The target was the proteasome lid subunit RPN8/RPN11 from Actinomadura.

Target sequence: MLTIERAIVDKIIAHARADHPDEACGIVAGPEGSDRPARFIPMTNAERSPTYHSFDNDEWFRVANEMFDNDEEMIVHYHSHTSTEAYPSRTDLDYLRSSLADPRVHRVIVSTQAPDEVEFRSYLLVDGEPVEEEVQIVESYG

Starting minibinder sequence: QRRFDFREAIDEIIEILDEMFDRGPRGAIRRFYQIVQKLNLNRAEFEEFMDEVLSRFSPEQRHKLRRFLDFAFEALYNQ

Backbone model:
């Protein structure tokens, strides 16, 4: 289950809408070991593509340094789909099934194909396969 | 013969990652990226390379590095 503040969900959706029809991408960092998405970090899609996304290198270096310095880790990875539903593409599945994908990272996919009904879904790796999980949106972590 | 080049790169990456655990990451992440980019690895080769690197760290350290490497993969090889 992904427990996440509404303010962060709104920021993820706003980023996906703003970048449409290009795929948006980014992360939400949080304290190491917390499983708590705390710091929204939108990233530039270096591909500028409606079907692919990648991080800008200089942004990646900055964000990676910040996370290590602050004892943070990536809690959520997100990207958007602009013409398909919020389900992993073949390319997404190829990566998620690799030895490099971290099974503790929540993989959020947002679909902007229906702009009035933006789809927001989350996936975790279970035994090497991405499985949709429940999303619990909260006003604050308490 | 290409494999001995991987060995030198693996050793250099391990030193960089050890320093990140000891002193924090200043400049080390850029050096890591530059080394990996120079090797011009395809996705499968990169996975193999990083599995070898990770084998040199404790399970706890490996877990932390995996989150870093997951993020690094997006920067290096994301489609």
């Amino acid at each position: 289950m992904l427990t996440i503040e509404r303010a962060i969900v709104d920021k993820i959706i706003a980023h996906a809408r703003a970048d449409h029809p290009d795929e948006a991408c980014g992360i939400v960092a949080g304290p190491e070991g917390s499983d708590r998405p705390a710091r929204f970090i939108p990233m530039t899609n270096a591909e500028r593509s409606p079907t692919y996304h990648s991080f800008d290198n200089d942004e990646w270096f900055r964000v990676a340094n910040e996370m290590f310095d602050n004892d943070e880790e990536m809690i959520v990875h997100y990207h958007s789909h602009t013409s398909t539903e919020a389900y992993p593409s073949r390319t997404d599945l190829d990566y998620l099934r690799s030895s490099l994908a971290d099974p503790r990272v929540h993989r959020v996919i947002v679909s902007t194909q229906a702009p009035d009904e933006v789809e927001f879904r989350s996936y975790l790796l279970v035994d090497g396969e991405p499985v949709e999980e429940e999303v619990q949106i909260v006003e604050s972590y308490g | 013969q290409r494999r001995f080049d991987f060995r030198e790169a693996i050793d250099e990456i391990i030193e960089i990652l050890d320093e990140m655990f000891d002193r924090g990451p200043r400049g080390a992440i850029r050096r890591f990226y530059q080394i990996v980019q120079k090797l011009n690895l395809n996705r499968a080769e990169f996975e193999e390379f990083m599995d070898e690197v990770l084998s040199r760290f404790s399970p706890e350290q490996r877990h932390k590095l995996r989150r870093f490497l997951d993020f690094a993969f997006e920067a290096l090889y994301n489609q």

All structures and effects on binding described here came from computation, not from measurement.

The first candidate made two replacements in the starting binder, Arg26Lys and Tyr33Val. Arg26 had only grazed the target's Asn65, while Tyr33 had hydrogen-bonded to the target's Asn57 and lain against Trp60 and Phe61. The predicted effect was negative, so the starting design remained the parent, the best design so far. No reliable bound arrangement emerged. Valine lacks tyrosine's reach and hydroxyl, a plausible cost, although the lysine may have contributed.

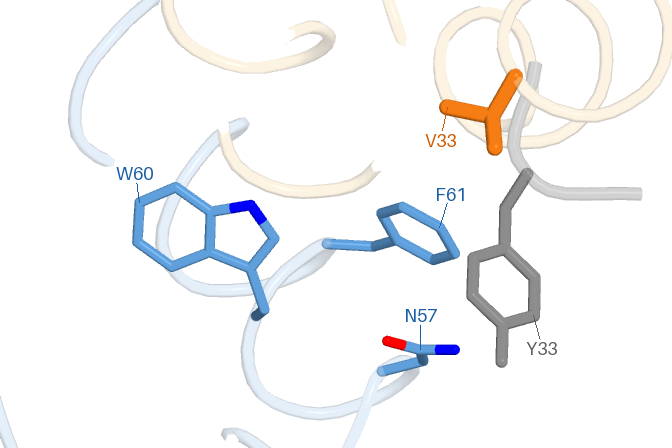
Tyr33Val beside the target's Asn57, Trp60 and Phe61, with the old side chain gray, the new one orange and target residues blue. These views use one predicted model apiece and draw its polar contacts as dashes; only those that persist from model to model count as bonds in the text.

Phe68His altered a ring in the binder's fourth helix that had rested against the target's Trp60 and the target's own Phe68. Its predicted effect was negative, and the binder could not be placed with confidence. Histidine, smaller and more polar, probably suited these aromatic neighbors less well.

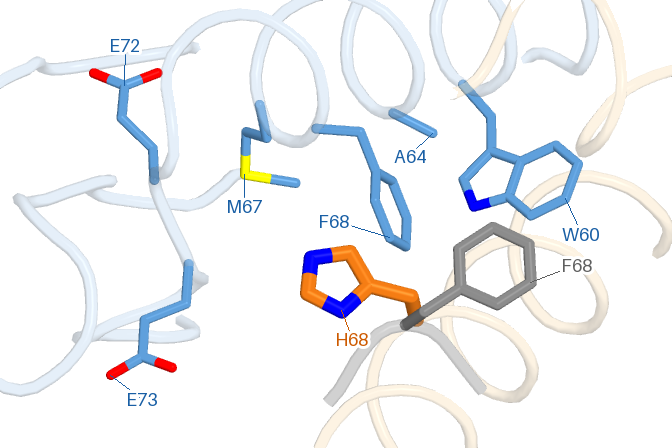
Phe68His, laid onto the parent's pose, near the target's Trp60, Met67 and Phe68.

Arg43Glu came with Asn78Thr. The arginine had hydrogen-bonded to the backbone of the target's Asp94, and the asparagine to that of His53, while also touching Ser54. Together they had a negative predicted effect and left the complex uncertain. Glutamate near Asp94 could be repelled, and threonine might fall short of His53, but neither was tested alone.

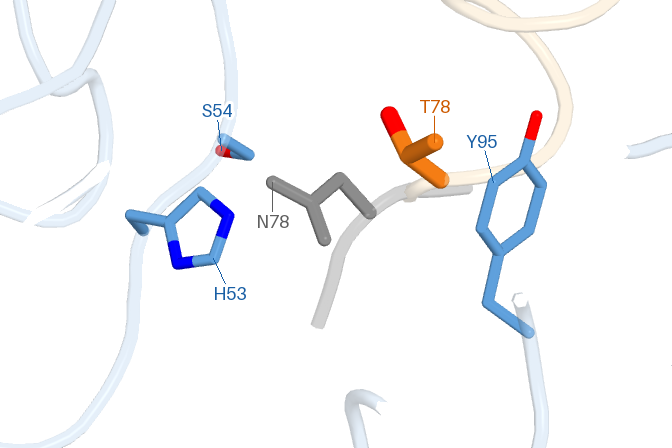
Asn78Thr with the target's His53, Ser54 and Tyr95.

Asp70Ile replaced a fourth-helix residue that had formed a salt bridge with the target's Arg107 and hydrogen bonds to Tyr95 and the Asp102 backbone. The predicted effect was negative, with no dependable binding mode. Isoleucine can make none of these polar bonds and presumably left the target's arginine without a partner.

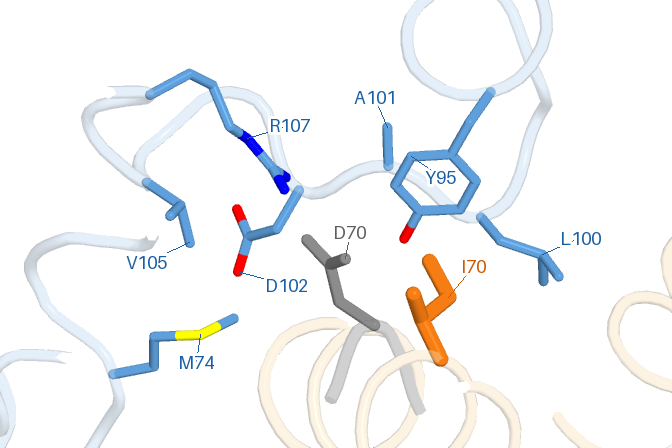
Asp70Ile, superimposed on the parent's pose, among the target's Tyr95, Asp102 and Arg107.

In the second helix, Arg30Phe exchanged a side chain that had paired with the target's Asp58 and leaned on Phe61. This replacement had a negative predicted effect, and the binder's position became unclear. A rigid, nonpolar ring may have been a poor fit at a site with polar neighbors.

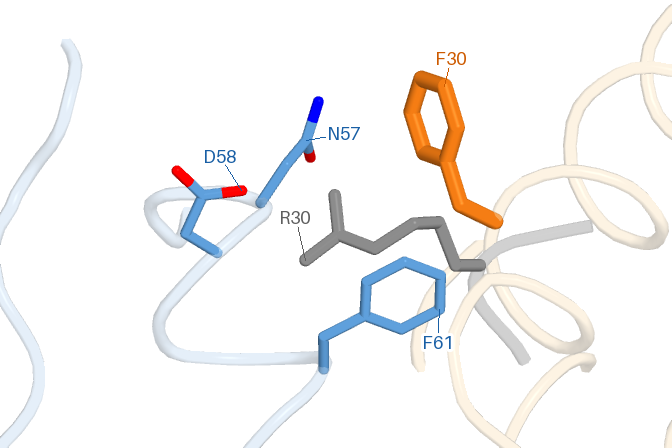
Arg30Phe next to the target's Asn57, Asp58 and Phe61.

Pro25Met, Phe71Trp and Gln79His were introduced together. Pro25 had touched the target's Asn65, Phe68 and Asp69, and Gln79 its Thr91. Phe71 had sat in a hydrophobic pocket lined by the target's Ile27, Phe55, Trp60, Val63, Ala64, Met67 and Met74. The combined predicted effect was negative, and no trustworthy complex resulted. Tryptophan may have been too bulky, though either companion could have been responsible.

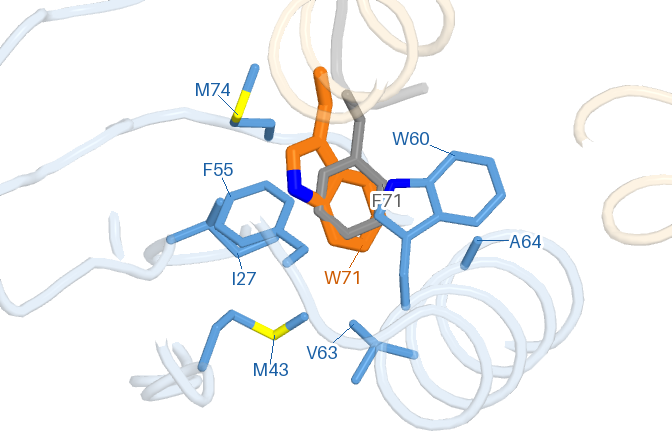
Phe71Trp among the target's Ile27, Phe55, Trp60 and Met74.

Another candidate paired Arg30Leu with Asn78Asp, at the residues that had bonded to the target's Asp58 and His53 backbone, respectively. The predicted effect was negative, and the docking remained unresolved. Leucine offers no polar group, and aspartate lacks asparagine's hydrogen-bond donor, so either change could have mattered.

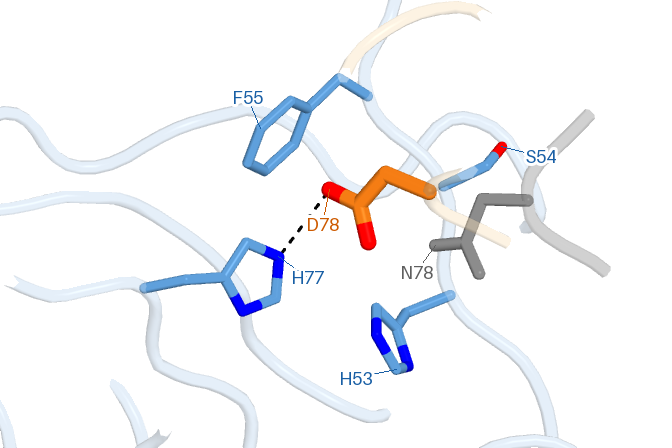
Asn78Asp alongside the target's His53, Ser54, Phe55 and His77.

Arg66Gln, Leu69Val and Asn78Glu followed. Arg66 had hydrogen-bonded to the backbone of the target's Ser99 and touched Asp102, Leu69 had made no consistent contact, and Asn78 had bonded to the His53 backbone. The set had a negative predicted effect and gave no convincing placement. Losing a positive charge near Asp102 or the amide at position 78 were both possible causes.

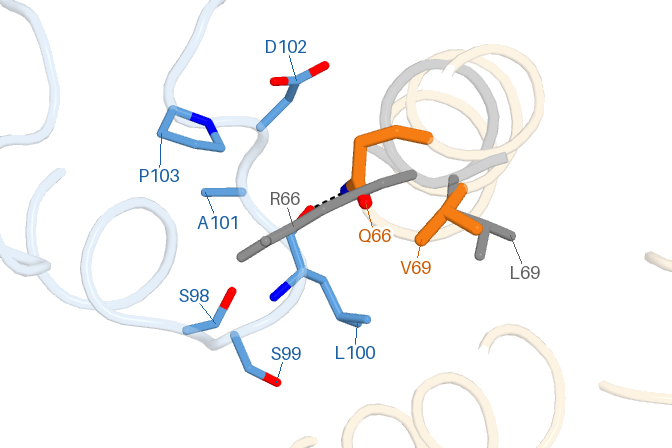
Arg66Gln and Leu69Val by the target's loop from Ser98 to Pro103.

Lys64Ile changed a lysine that had formed a salt bridge with the target's Glu32. The predicted effect was negative, with the bound orientation left in doubt. A hydrophobic side chain probably offered that carboxylate nothing in return for the lost charge.

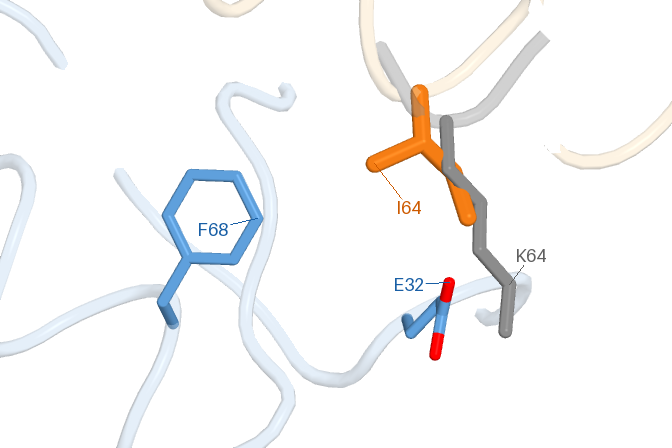
Lys64Ile, overlaid on the parent's pose, with the target's Glu32 and Phe68.

Ile29Leu rearranged a second-helix side chain that had contacted the target's Trp60, Ala64, Asn65 and Phe68. The predicted effect was positive, and this candidate became the parent. Leucine kept Ala64 and Asn65 but met Phe61 in place of Trp60 and Phe68, while the binder's Arg67 gained a hydrogen bond from its backbone to the target's Asp102. Leucine branches farther from the backbone and favors helices, which may have helped it settle against the target's helix.

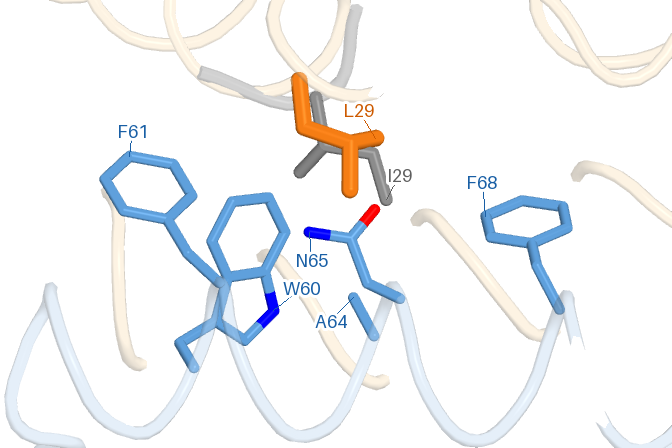
Ile29Leu against the target's Trp60, Phe61, Ala64, Asn65 and Phe68.

Phe46Tyr was combined with Phe71Asn. Phe46, in the third helix, had touched the target's Leu100, and Phe71 had filled the pocket around the target's Trp60, Met67 and Met74. The predicted effect was strongly negative, and no credible complex was found. A small polar amide in that hydrophobic pocket was the likelier cause, although it was not separated from the tyrosine.

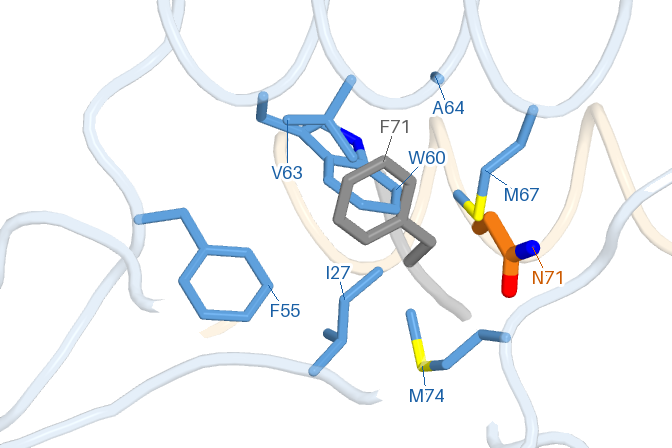
Phe71Asn surrounded by the target's Phe55, Trp60, Met67 and Met74.

The next candidate carried Arg30Glu and Asn78Gln. Arg30 still paired with the target's Asp58 and touched Phe61, whereas Asn78 now only brushed the target's Glu47 and Ser54. Their predicted effect was positive, and both were carried forward. Glu30 stayed against Phe61 without the salt bridge, which was evidently dispensable here. Gln78 reached the target's Glu47 and Tyr52, and the binder's Glu74 gained contact with His53 and Ser54. A longer amide may have suited this loop, but the credit could not be divided.

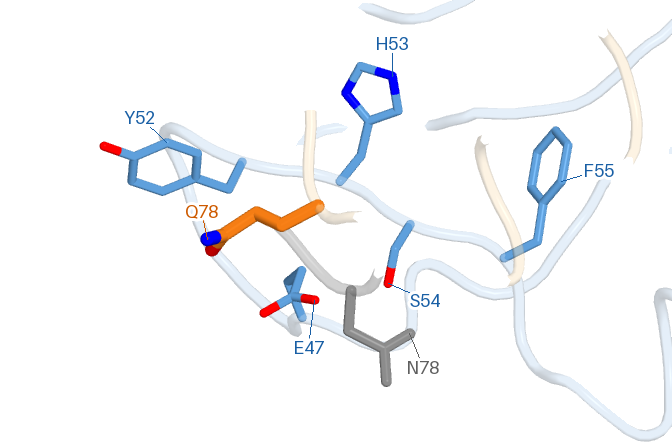
Asn78Gln with the target's Glu47, Tyr52, His53 and Ser54.

Phe71Tyr added a hydroxyl to the ring in the target's hydrophobic pocket, where its neighbors included Ile27, Met43, Phe55, Trp60, Met67 and Met74. The predicted effect was strongly positive, making this the new parent. Tyrosine lay against the target's Trp60, Met67, Phe68 and Met74, away from several former neighbors, and hydrogen-bonded to the Met74 backbone. Elsewhere, the binder's Gly27 and Glu30 gained hydrogen bonds to the target's Asn65. The ring probably preserved hydrophobic packing while the hydroxyl anchored it, a combination that neither tryptophan nor asparagine would offer in the same geometry.

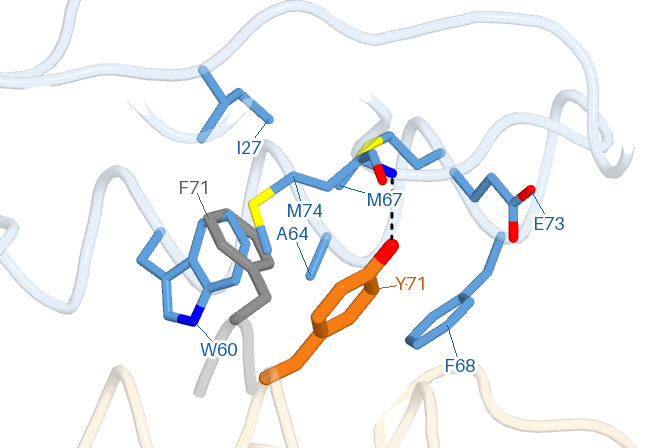
Phe71Tyr among the target's Trp60, Met67, Phe68 and Met74.

Leu69Ile, Asp70Glu and Phe73Leu all fell in the fourth helix. Leu69 had touched the target's Leu100, Asp70 had bonded to Arg107 and the Asp102 backbone, and Phe73 had rested on Tyr95, Ser98 and Leu100. The predicted effect was neutral, and the parent was retained. Ile69 kept Leu100, Glu70 kept both polar bonds, and Leu73 kept Tyr95 and Leu100. Each replacement preserved charge or hydrophobic character, which likely explained the tolerance.

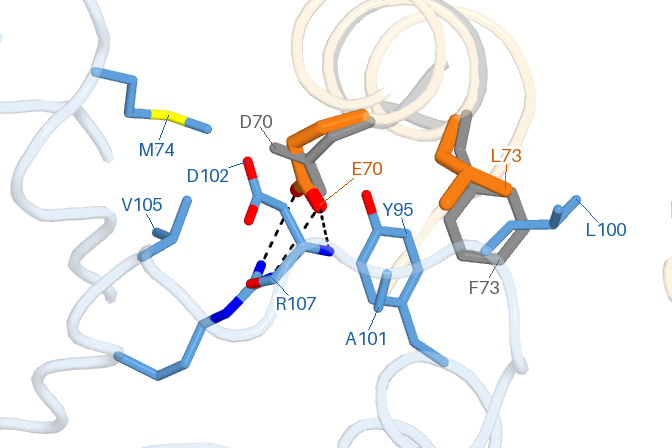
Asp70Glu and Phe73Leu near the target's Tyr95, Leu100, Asp102 and Arg107.

Arg26Lys returned, now with Glu47Val and Glu74Gln. Arg26 had by then formed a salt bridge with the target's Asp69, and the binder's Glu47 a hydrogen bond to Ser98. Glu74 had touched the target's Phe55 and Trp60 and hydrogen-bonded to His77 and Tyr95. The predicted effect was negative. The binder shifted: Lys26 lost the salt bridge, Val47 lay against Ser98 and Leu100, and Gln74 retained only His77. Tyr71 also lost its backbone hydrogen bond to the target's Trp60. These scattered losses may have added up, with no single replacement identifiable as the cause.

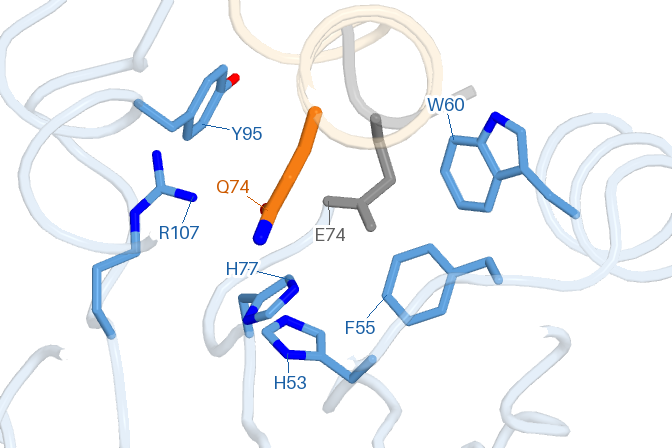
Glu74Gln with the target's Phe55, Trp60, His77 and Tyr95.

Phe73Leu was then joined by Glu74Ile and Gln79Arg. Phe73 had lain on the target's Tyr95, Ser98 and Leu100, and Glu74 between Phe55, Trp60, His77 and Tyr95. The terminal Gln79 had hydrogen-bonded to the target's His53 and His77. The predicted effect was positive, and all three passed into the parent. Leu73 touched the target's Tyr95, Leu100 and Ala101, and Ile74 nestled against Phe55, Trp60 and Met74. Arg79 kept the backbone pairing with His53 and reached Tyr52 and Thr91. Exchanging a charge for a hydrocarbon beside aromatic rings plausibly helped, although the isoleucine was never tested alone.

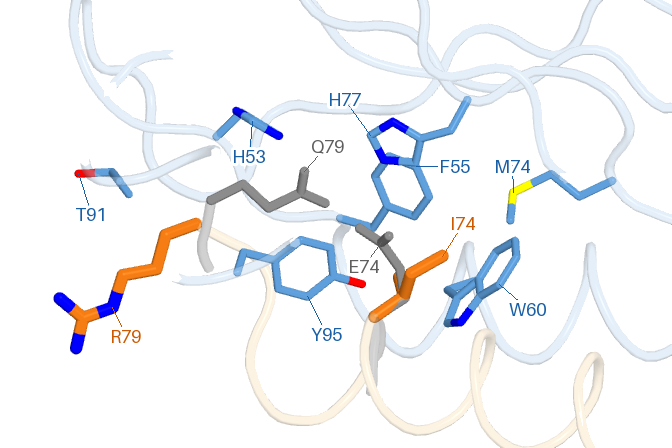
Gln79Arg and Glu74Ile with the target's His53, Phe55, Trp60, Met74 and Thr91.

Asp70Glu, on its own, lengthened the acid that had paired with the target's Arg107 and touched Ala101 and Asp102. The predicted effect was negligible, so the aspartate stayed. Glutamate kept the salt bridge and added hydrogen bonds to Tyr95 and the Asp102 backbone, but the binder's Arg43 and Arg66 lost bonds to the target's Tyr95 and Ser99 backbones. Gains and losses may have cancelled.

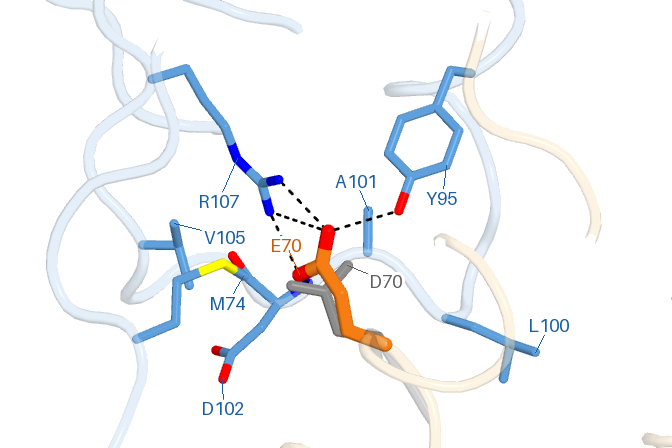
Asp70Glu between the target's Met74, Tyr95, Asp102 and Arg107.

Arg67Pro and Asp70Ser replaced fourth-helix residues that had formed salt bridges with the target's Glu73 and Arg107, respectively. A large negative effect was predicted. The binder moved and both bridges disappeared, with Pro67 only skimming the target's Trp60 and Asp102, and Ser70 hydrogen-bonding to Tyr95. Besides the lost charges, proline probably disturbed the helix that carried much of the interface.

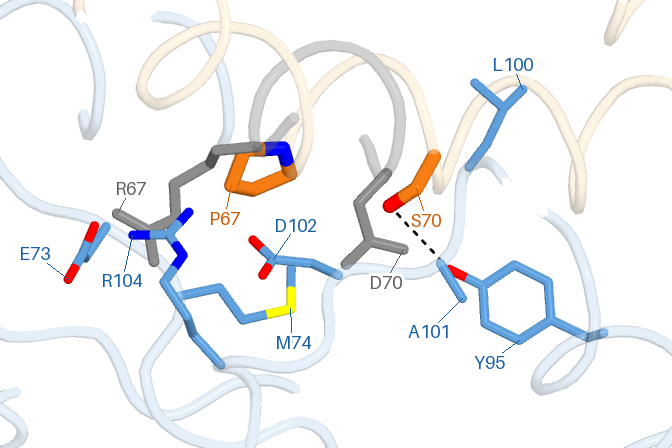
Asp70Ser and Arg67Pro near the target's Glu73, Tyr95, Asp102 and Arg104.

Glu12Arg accompanied Leu69Ile and Asp70Glu. Glu12, in the first helix, had had no lasting target contact, while Leu69 had touched the target's Leu100 and Asp70 had paired with Arg107. The predicted effect was essentially nil, and the parent stood. Arg12 likewise made no steady contact, Ile69 kept Leu100, and Glu70 kept the salt bridge while bonding to Tyr95 and the Asp102 backbone. The essential chemistry of the interface appeared unchanged.

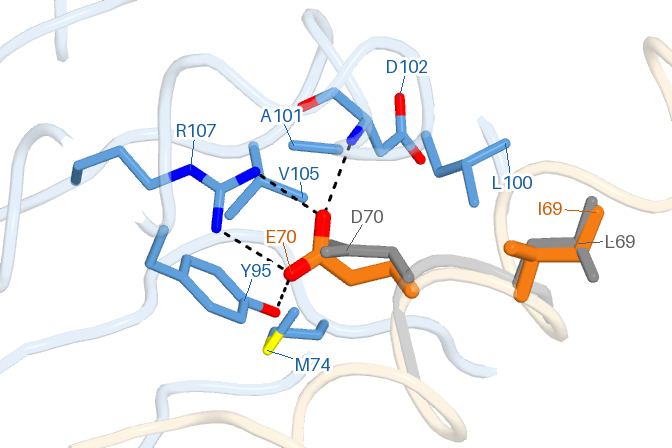
Asp70Glu and Leu69Ile by the target's Tyr95, Leu100, Asp102 and Arg107.

The best design therefore carried Ile29Leu, Arg30Glu, Phe71Tyr, Phe73Leu, Glu74Ile, Asn78Gln and Gln79Arg. It was predicted to bind far better than the starting binder, through a confidently modelled interface.

Final sequence: QRRFDFREAIDEIIEILDEMFDRGPRGALERFYQIVQKLNLNRAEFEEFMDEVLSRFSPEQRHKLRRFLDYALIALYQR

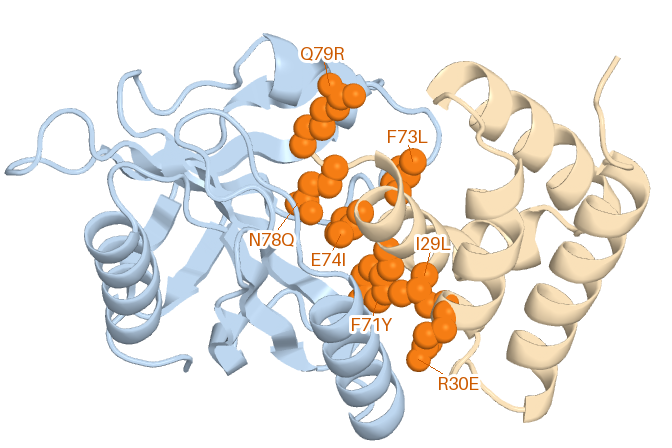
The whole final complex, with the target pale blue, the binder pale orange and side chains that differ from the start as orange spheres.

The predictions favored an interface centered on the binder's fourth helix. Position 71 did best as tyrosine, packing by the target's Trp60 and Met67 and bonding to the Met74 backbone. Around it, the favored residues were hydrophobic: phenylalanine at 68, leucine at 29 against the target's helix, leucine or phenylalanine at 73 by Tyr95 and Leu100, and isoleucine at 74 by Phe55 and Trp60. Position 70 called for an acid of either length facing the target's Arg107, and position 64 for lysine rather than isoleucine. With less certainty, because they were changed only in groups, the predictions favored arginines at 26, 43, 66 and 67, glutamate at 30, and glutamine and arginine at 78 and 79 along the target's His53 loop. They argued against nonpolar residues at 30, 64 and 70, histidine at 68 and, more tentatively, tryptophan or asparagine at 71 and proline within the fourth helix.